# Nanobody recognition of a DUF6894 protein

The starting design is a nanobody whose three binding loops (CDRs) lie across a helix and neighbouring strands of a DUF6894 domain-containing protein from the Rhizobium/Agrobacterium group. All structures and outcomes here are computed predictions, plausible but untested by experiment.

Target: MPKFYFQLLDRDGVGATETGYEFETIEAAKAEARRVLAEMAAEGLPAAPLNMLSVELFDESRRPLAEIRLILEEIAK

Starting nanobody: EVQLVESGGGLVQPGGSLRLSCAASGVTSRNYVMGWFRQAPGKGREFVATHEYAFSQDRTNYADSVKGRFTISRDNAGNSVYLQMNSLRAEDTAVYYCLFERLLPFGSSSEYEYWGQGTQVTVSS

Co-folded model of the target and the binder:
Amino acid sequence: MPKFYFQLLDRDGVGATETGYEFETIEAAKAEARRVLAEMAAEGLPAAPLNMLSVELFDESRRPLAEIRLILEEIAK
Amino acid sequence: EVQLVESGGGLVQPGGSLRLSCAASGVTSRNYVMGWFRQAPGKGREFVATHEYAFSQDRTNYADSVKGRFTISRDNAGNSVYLQMNSLRAEDTAVYYCLFERLLPFGSSSEYEYWGQGTQVTVSS
Repeated sequence: MPKFYFQLLDRDGVGATETGYEFETIEAAKAEARRVLAEMAAEGLPAAPLNMLSVELFDESRRPLAEIRLILEEIAK
Repeated sequence: EVQLVESGGGLVQPGGSLRLSCAASGVTSRNYVMGWFRQAPGKGREFVATHEYAFSQDRTNYADSVKGRFTISRDNAGNSVYLQMNSLRAEDTAVYYCLFERLLPFGSSSEYEYWGQGTQVTVSS
């Protein structure tokens, strides 16, 4: 099965997986990345200055494939 | 908040077996480590075994001194981990602590976040 690496940006900083995780497809890896992003948001919503959480996927050669972002905006009315 | 309850310790003869259990409550994370450290009187904490559950995949690590004798496993339904200890030796005598750490964020590193109160394992004739 294809192997993927992940880099996470949460409210406390950046972290990366040292080992890869196997998924049947890139779509399966993206689905898991979305679930991880949801957990990150539950642990703490994004804060200034970036107002963003993200999970970035890399292939086995460590090349970036996709980045899934969650962005929080407050719009005053 | 996570709470940990260990059980299964006791007195056993050399060569015997024990199974330690640790039940975690208050777990909301899907990405975490559970495991065991041990501490003999007058010594520092010693890594025994961990079970990492991350990205819907399981991984285990063992201290060299217990490889082939101890097995860590996880109960998917209950957020519990087990340490099967076989071929026990006098040197395995210690208080065994269950531990839990959330893996998010991956960029922050520290000692494990939650610890149980410990269960005594004594290997003696």

Numbering is sequential along each chain. In CDR1, S29, R30 and N31 hydrogen-bond to target E39. In CDR2, F55 lies among target F6, T17, Y21, E32 and V36, while E52, A54, Q57 and R59 gather around target Y21. In CDR3, L104 rests on the helix and F106 on target L8, G15 and T17.

## Step 1: F55T and F106L

With F55T and F106L, the design ranks lower than the start, which remains the current lead. Both phenylalanines lie against the target, and the variant has no reliable placement. Smaller side chains probably cover less nonpolar surface, though the two effects cannot be separated.

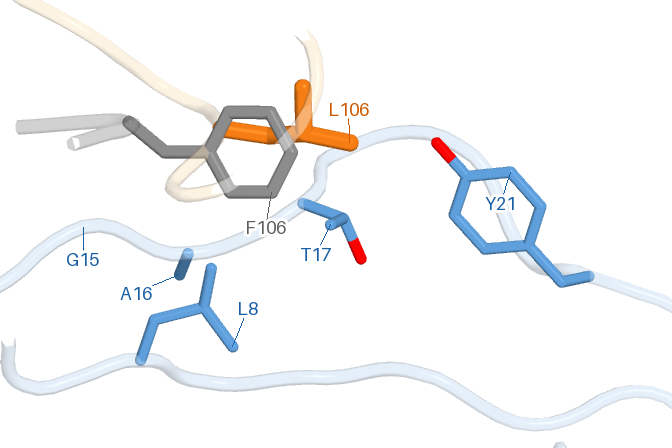
F106L is shown with target L8, G15, A16, T17 and Y21 (old side chain gray, new orange, target blue). Dashes in these pictures mark polar contacts in a single prediction; the text counts only contacts that most of the models share.

## Step 2: Q57R and P105H

Q57R with P105H is predicted to be damaging. Binder Q57 touches target Y21 and hydrogen-bonds to the E22 backbone, while binder P105 meets target D10 and D12. The new contacts are uncertain. Arginine may fit the backbone bond poorly, or losing proline may loosen CDR3.

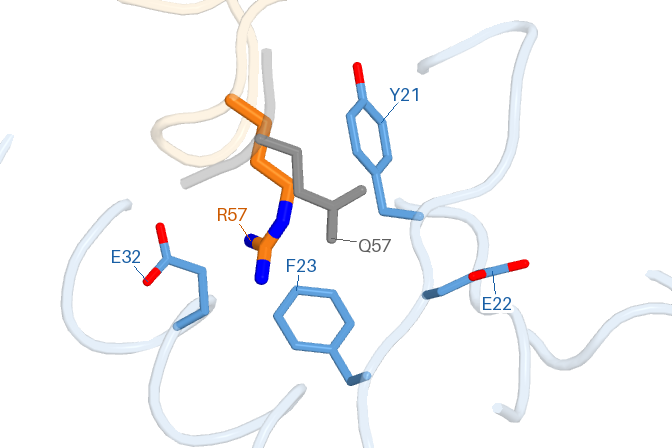
Q57R appears beside target Y21, E22, F23 and E32.

## Step 3: N31Q and S56A

N31Q and S56A are predicted to be tolerated, ranking about level with the current lead, and are not kept. Binder residue 31 trades its hydrogen bond to target E39 for contact with V36, and A56 cannot retain serine's bond to target E32. Elsewhere, binder R30 loses a salt bridge and R102 gains one, so the changes may offset each other.

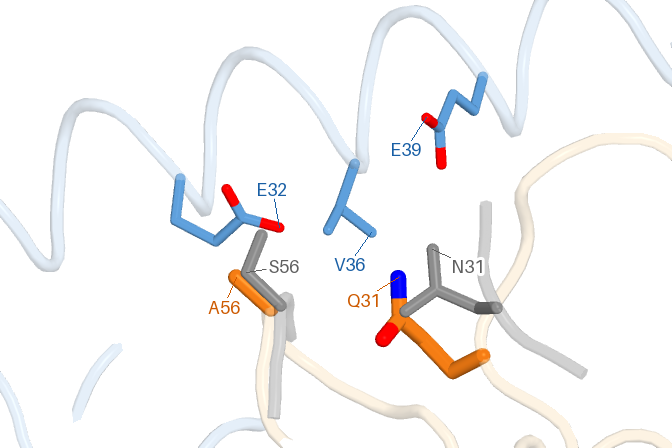
N31Q and S56A are drawn with target E32, V36 and E39.

## Step 4: F55R and Q57N

The modelled interface deteriorates with F55R and Q57N, and the binder's position becomes uncertain. Arginine would bring a charge into the largely nonpolar site of binder F55, while the shorter asparagine may fall short of the target's E22 backbone.

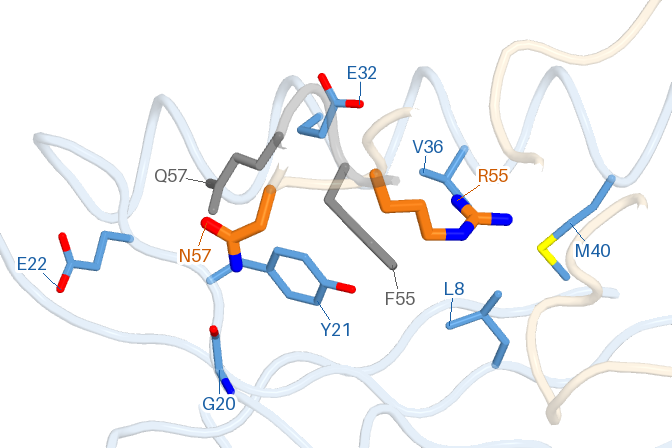
F55R and Q57N are overlaid on the earlier pose near target L8, Y21, E22, E32 and V36.

## Step 5: L104I and G107A

The variant carrying L104I and G107A is inferior by the score. Binder L104 sits against target V36, E39 and M40, and binder G107 grazes target V14 and G15. No dependable arrangement emerges, but moving a side-chain branch and replacing a flexible glycine could each distort CDR3.

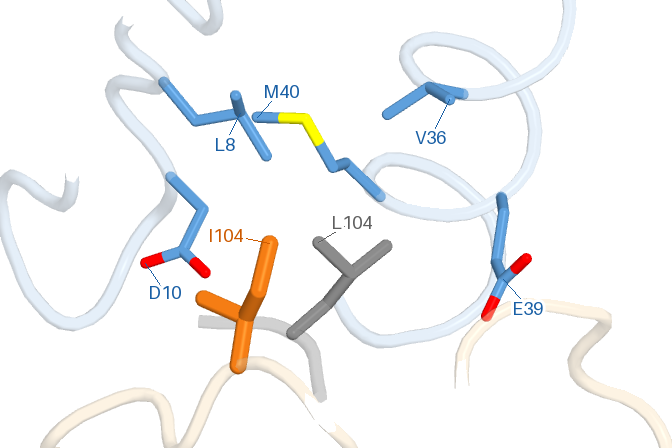
L104I is overlaid on the earlier pose with target L8, D10, V36, E39 and M40.

## Step 6: T28V and L104D

Combining T28V with L104D ranks lower and leaves the docking unresolved. Binder T28 only brushes target E43. Aspartate is the likelier problem, since it would put negative charge where leucine meets target V36, M40 and acidic E39, but its effect is not isolated.

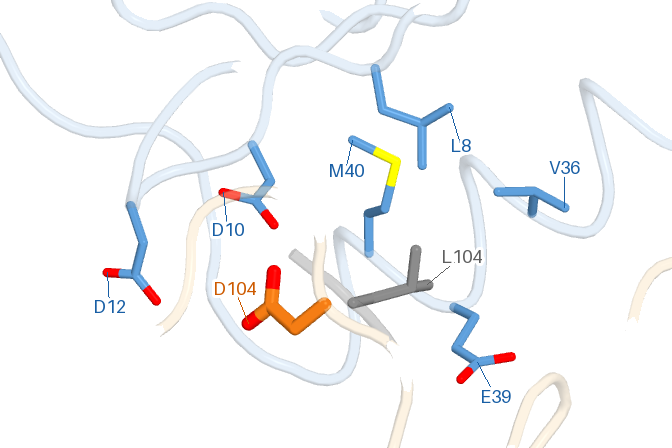
L104D is superimposed on the earlier pose near target D10, V36, E39 and M40.

## Step 7: F55H and R59Q

F55H together with R59Q is predicted to be damaging. Binder R59 hydrogen-bonds to target T19 and the G20 backbone and lies against Y21. The variant cannot be placed with confidence; glutamine may lack arginine's reach, and histidine offers a smaller, more polar ring than phenylalanine.

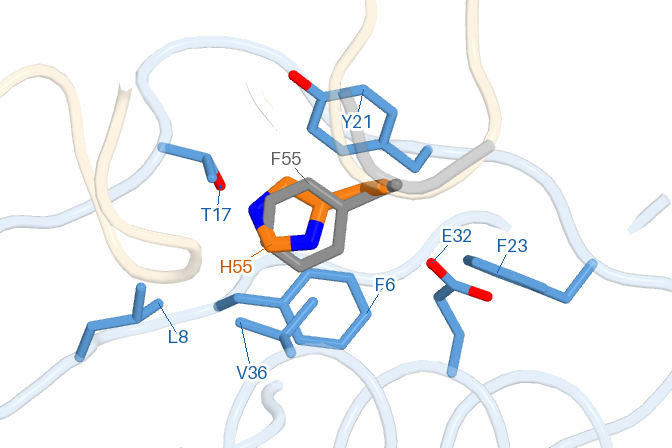
F55H is superimposed on the earlier pose among target F6, L8, T17, Y21 and V36.

## Step 8: S56K and P105N

The design ranks lower with S56K and P105N, and its contacts are undetermined. Lysine might seem a good partner for target E32, yet it may be too long to replace serine's close hydrogen bond. Asparagine also removes the proline ring that rests on target D10 and D12.

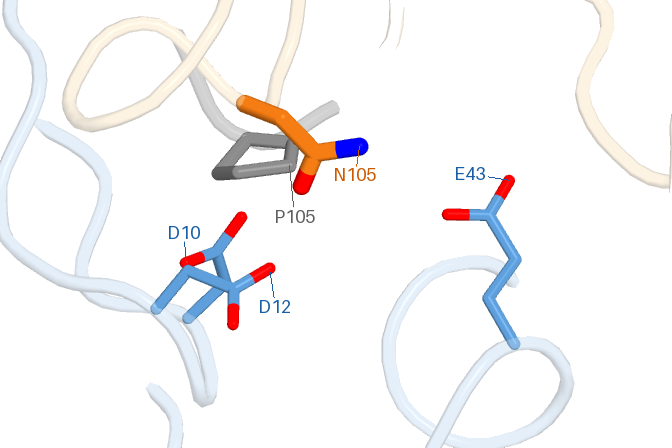
P105N is shown with target D10, D12 and E43.

## Step 9: N31R and L104F

With N31R and L104F the modelled interface improves, and this variant becomes the current lead. Where asparagine hydrogen-bonds to target E39, arginine forms salt bridges with both E39 and E43 and reaches L8. Binder residue 104 leaves the helix to lie on target A16 and T17.

The substitutions may cooperate, with arginine matching the helix's acidic side chains as phenylalanine covers the strand, although neither is tested alone. Nearby, binder F55 gains contact with target F23, while binder F106 loses target L8.

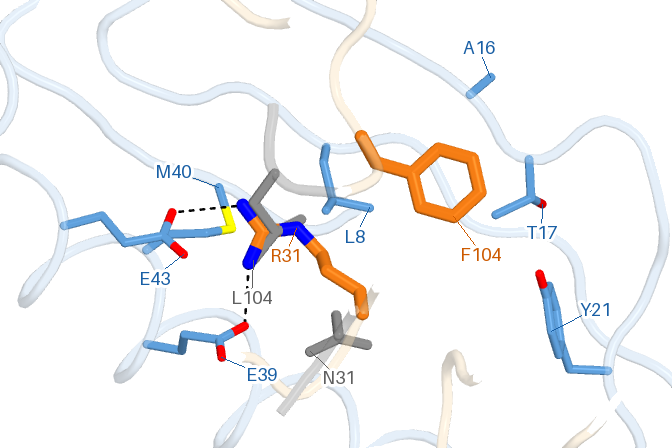
N31R and L104F appear with target L8, A16, T17, E39 and E43.

## Step 10: F55Y and Q57R

F55Y plus Q57R ranks far lower than the new lead, with no trustworthy binding geometry. Tyrosine adds only a hydroxyl, but the site formed by target F6, Y21, F23 and V36 may have no room for it. Arginine at binder position 57 may again disturb the bond to the target's E22 backbone.

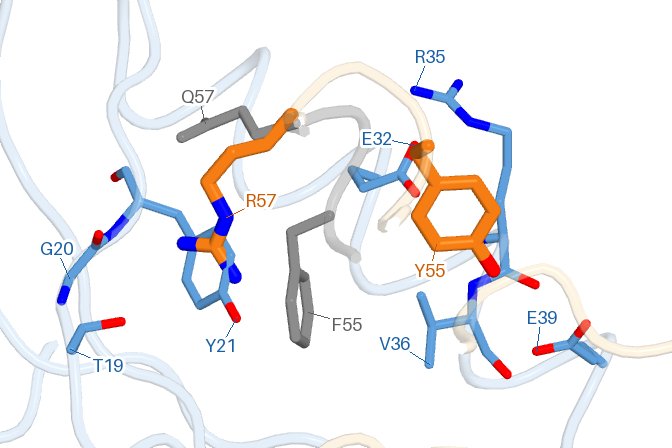
F55Y and Q57R are laid onto the earlier pose near target T19, Y21, E32, R35 and V36.

## Step 11: R30E and F104Q

R30E and F104Q are predicted to be severely damaging. Binder R30 forms a salt bridge with target E32 and lies against R35 and E39. Glutamate would relieve the like-charge pairing with R35 but probably repel both acids, while glutamine removes the ring covering target A16 and T17. No settled structure is available to confirm either explanation.

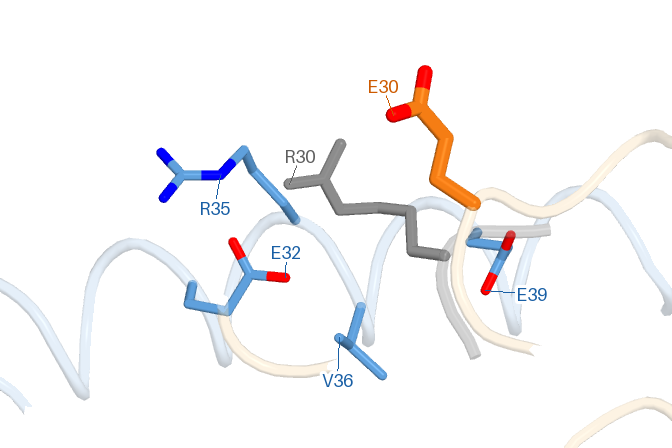
R30E is laid onto the earlier pose beside target E32, R35, V36 and E39.

## Step 12: Y32N and F104P

The variant with Y32N and F104P is superior by the score, and both substitutions are carried forward. Proline keeps the contacts with target A16 and T17 and adds L8 and G15, suggesting that its compact ring fits the strands closely. Binder residue 32 has no persistent target contact before or after, though it could act indirectly.

Binder R30 gives up its salt bridge to target E32 and its closeness to R35, and its backbone now bonds to target E43. Binder S56 gains a hydrogen bond to target R35.

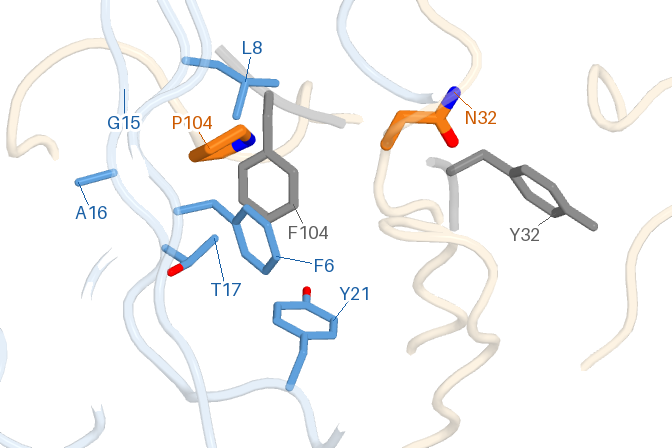
Y32N and F104P are shown with target F6, L8, G15, A16, T17 and Y21.

## Step 13: R31L and Q57N

Under R31L and Q57N, the modelled interface deteriorates sharply, and no clear docking remains. Leucine might preserve arginine's contact with target L8 and V36, but it cannot form the salt bridges to E39 and E43. Shortening binder Q57 may compound the loss.

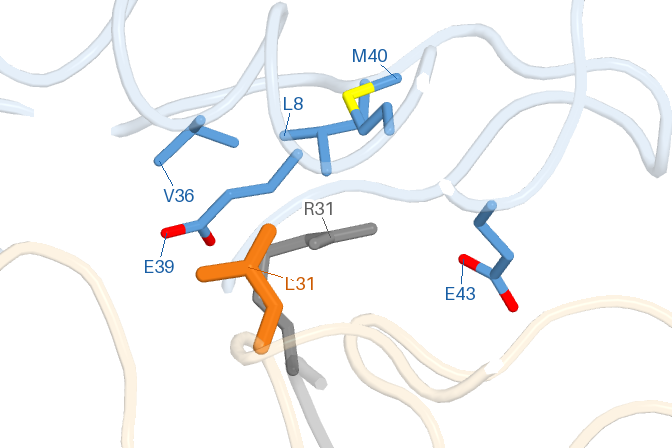
R31L is drawn among target L8, V36, E39, M40 and E43.

## Step 14: S29T and G107S

S29T and G107S leave the ranking essentially unchanged, so the current lead stands. Two glancing contacts become closer: binder T29 rests against target E43, and binder S107 makes a backbone-to-backbone hydrogen bond with target V14. These added contacts bring no evident benefit.

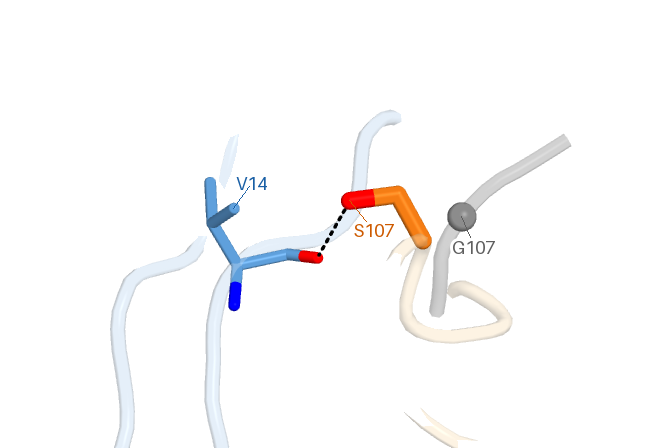
G107S appears next to target V14.

## Step 15: R31H and Q57R

The pairing of R31H and Q57R is far inferior by the score, and its placement is unreliable. Histidine, shorter and mostly neutral, is unlikely to bridge target E39 and E43 as arginine does. Q57R may share the blame, since every variant containing it ranks lower.

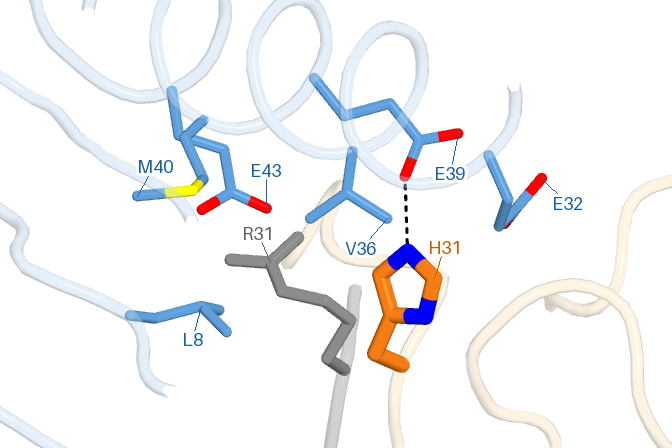
R31H is shown with target L8, E32, V36, E39, M40 and E43.

## Step 16: Y53S and S109T

Y53S with S109T is predicted to be advantageous and becomes the current lead. Neither binder position touches the target consistently, before or after, so direct contacts do not explain the gain.

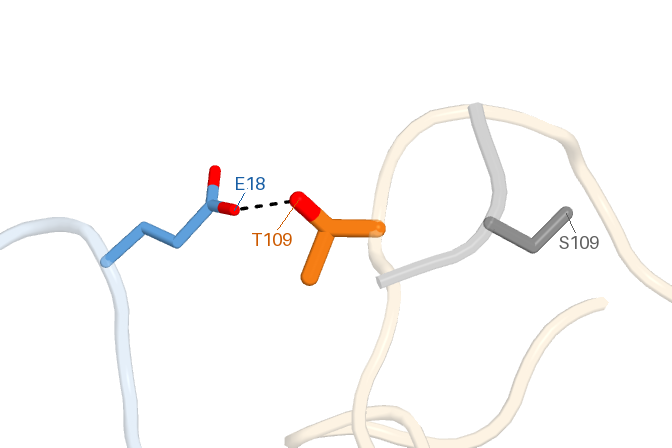
S109T is shown near target E18, with the old binder laid onto the new pose.

## The resulting design

The best design ranks far higher than the start and carries N31R, Y32N, Y53S, L104P and S109T.

Final nanobody: EVQLVESGGGLVQPGGSLRLSCAASGVTSRRNVMGWFRQAPGKGREFVATHESAFSQDRTNYADSVKGRFTISRDNAGNSVYLQMNSLRAEDTAVYYCLFERLPPFGSTSEYEYWGQGTQVTVSS

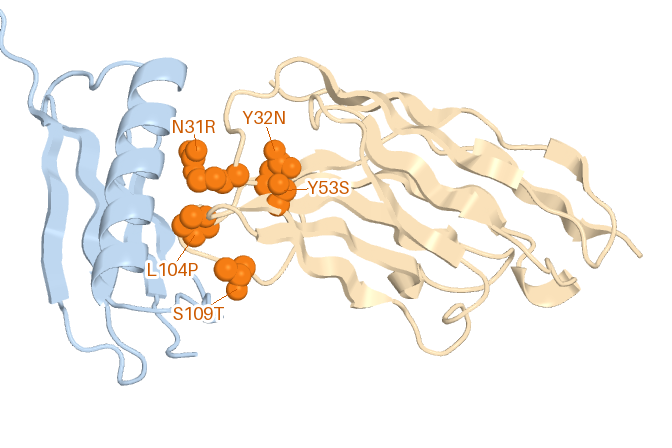
The final complex shows the target in pale blue, the binder in pale orange and side chains that differ from the start as orange spheres.

## What this target wants from a binder

Because substitutions come in pairs, preferences at single positions are inferences. Along the target's helix, the predictions favor long, positive side chains: binder R31 bridges target E39 and E43, with binder R30 alongside. At the centre, they favor phenylalanine at binder position 55, against target F6, L8, T17, Y21 and V36.

Around that ring, the favored residues are hydrogen-bonding ones of suitable length: binder S56 for target E32 and R35, and binder E52, Q57 and R59 for the target stretch from T19 to E22. Over the strands, a nonpolar ring suits binder position 104, with proline in the best design. Binder R102 pairs with target D10, and binder F106 covers target D12 and G13.

The predictions disfavor variants that replace binder F55, Q57 or P105, remove the positive charge of R30 or R31, or put aspartate or glutamine at position 104.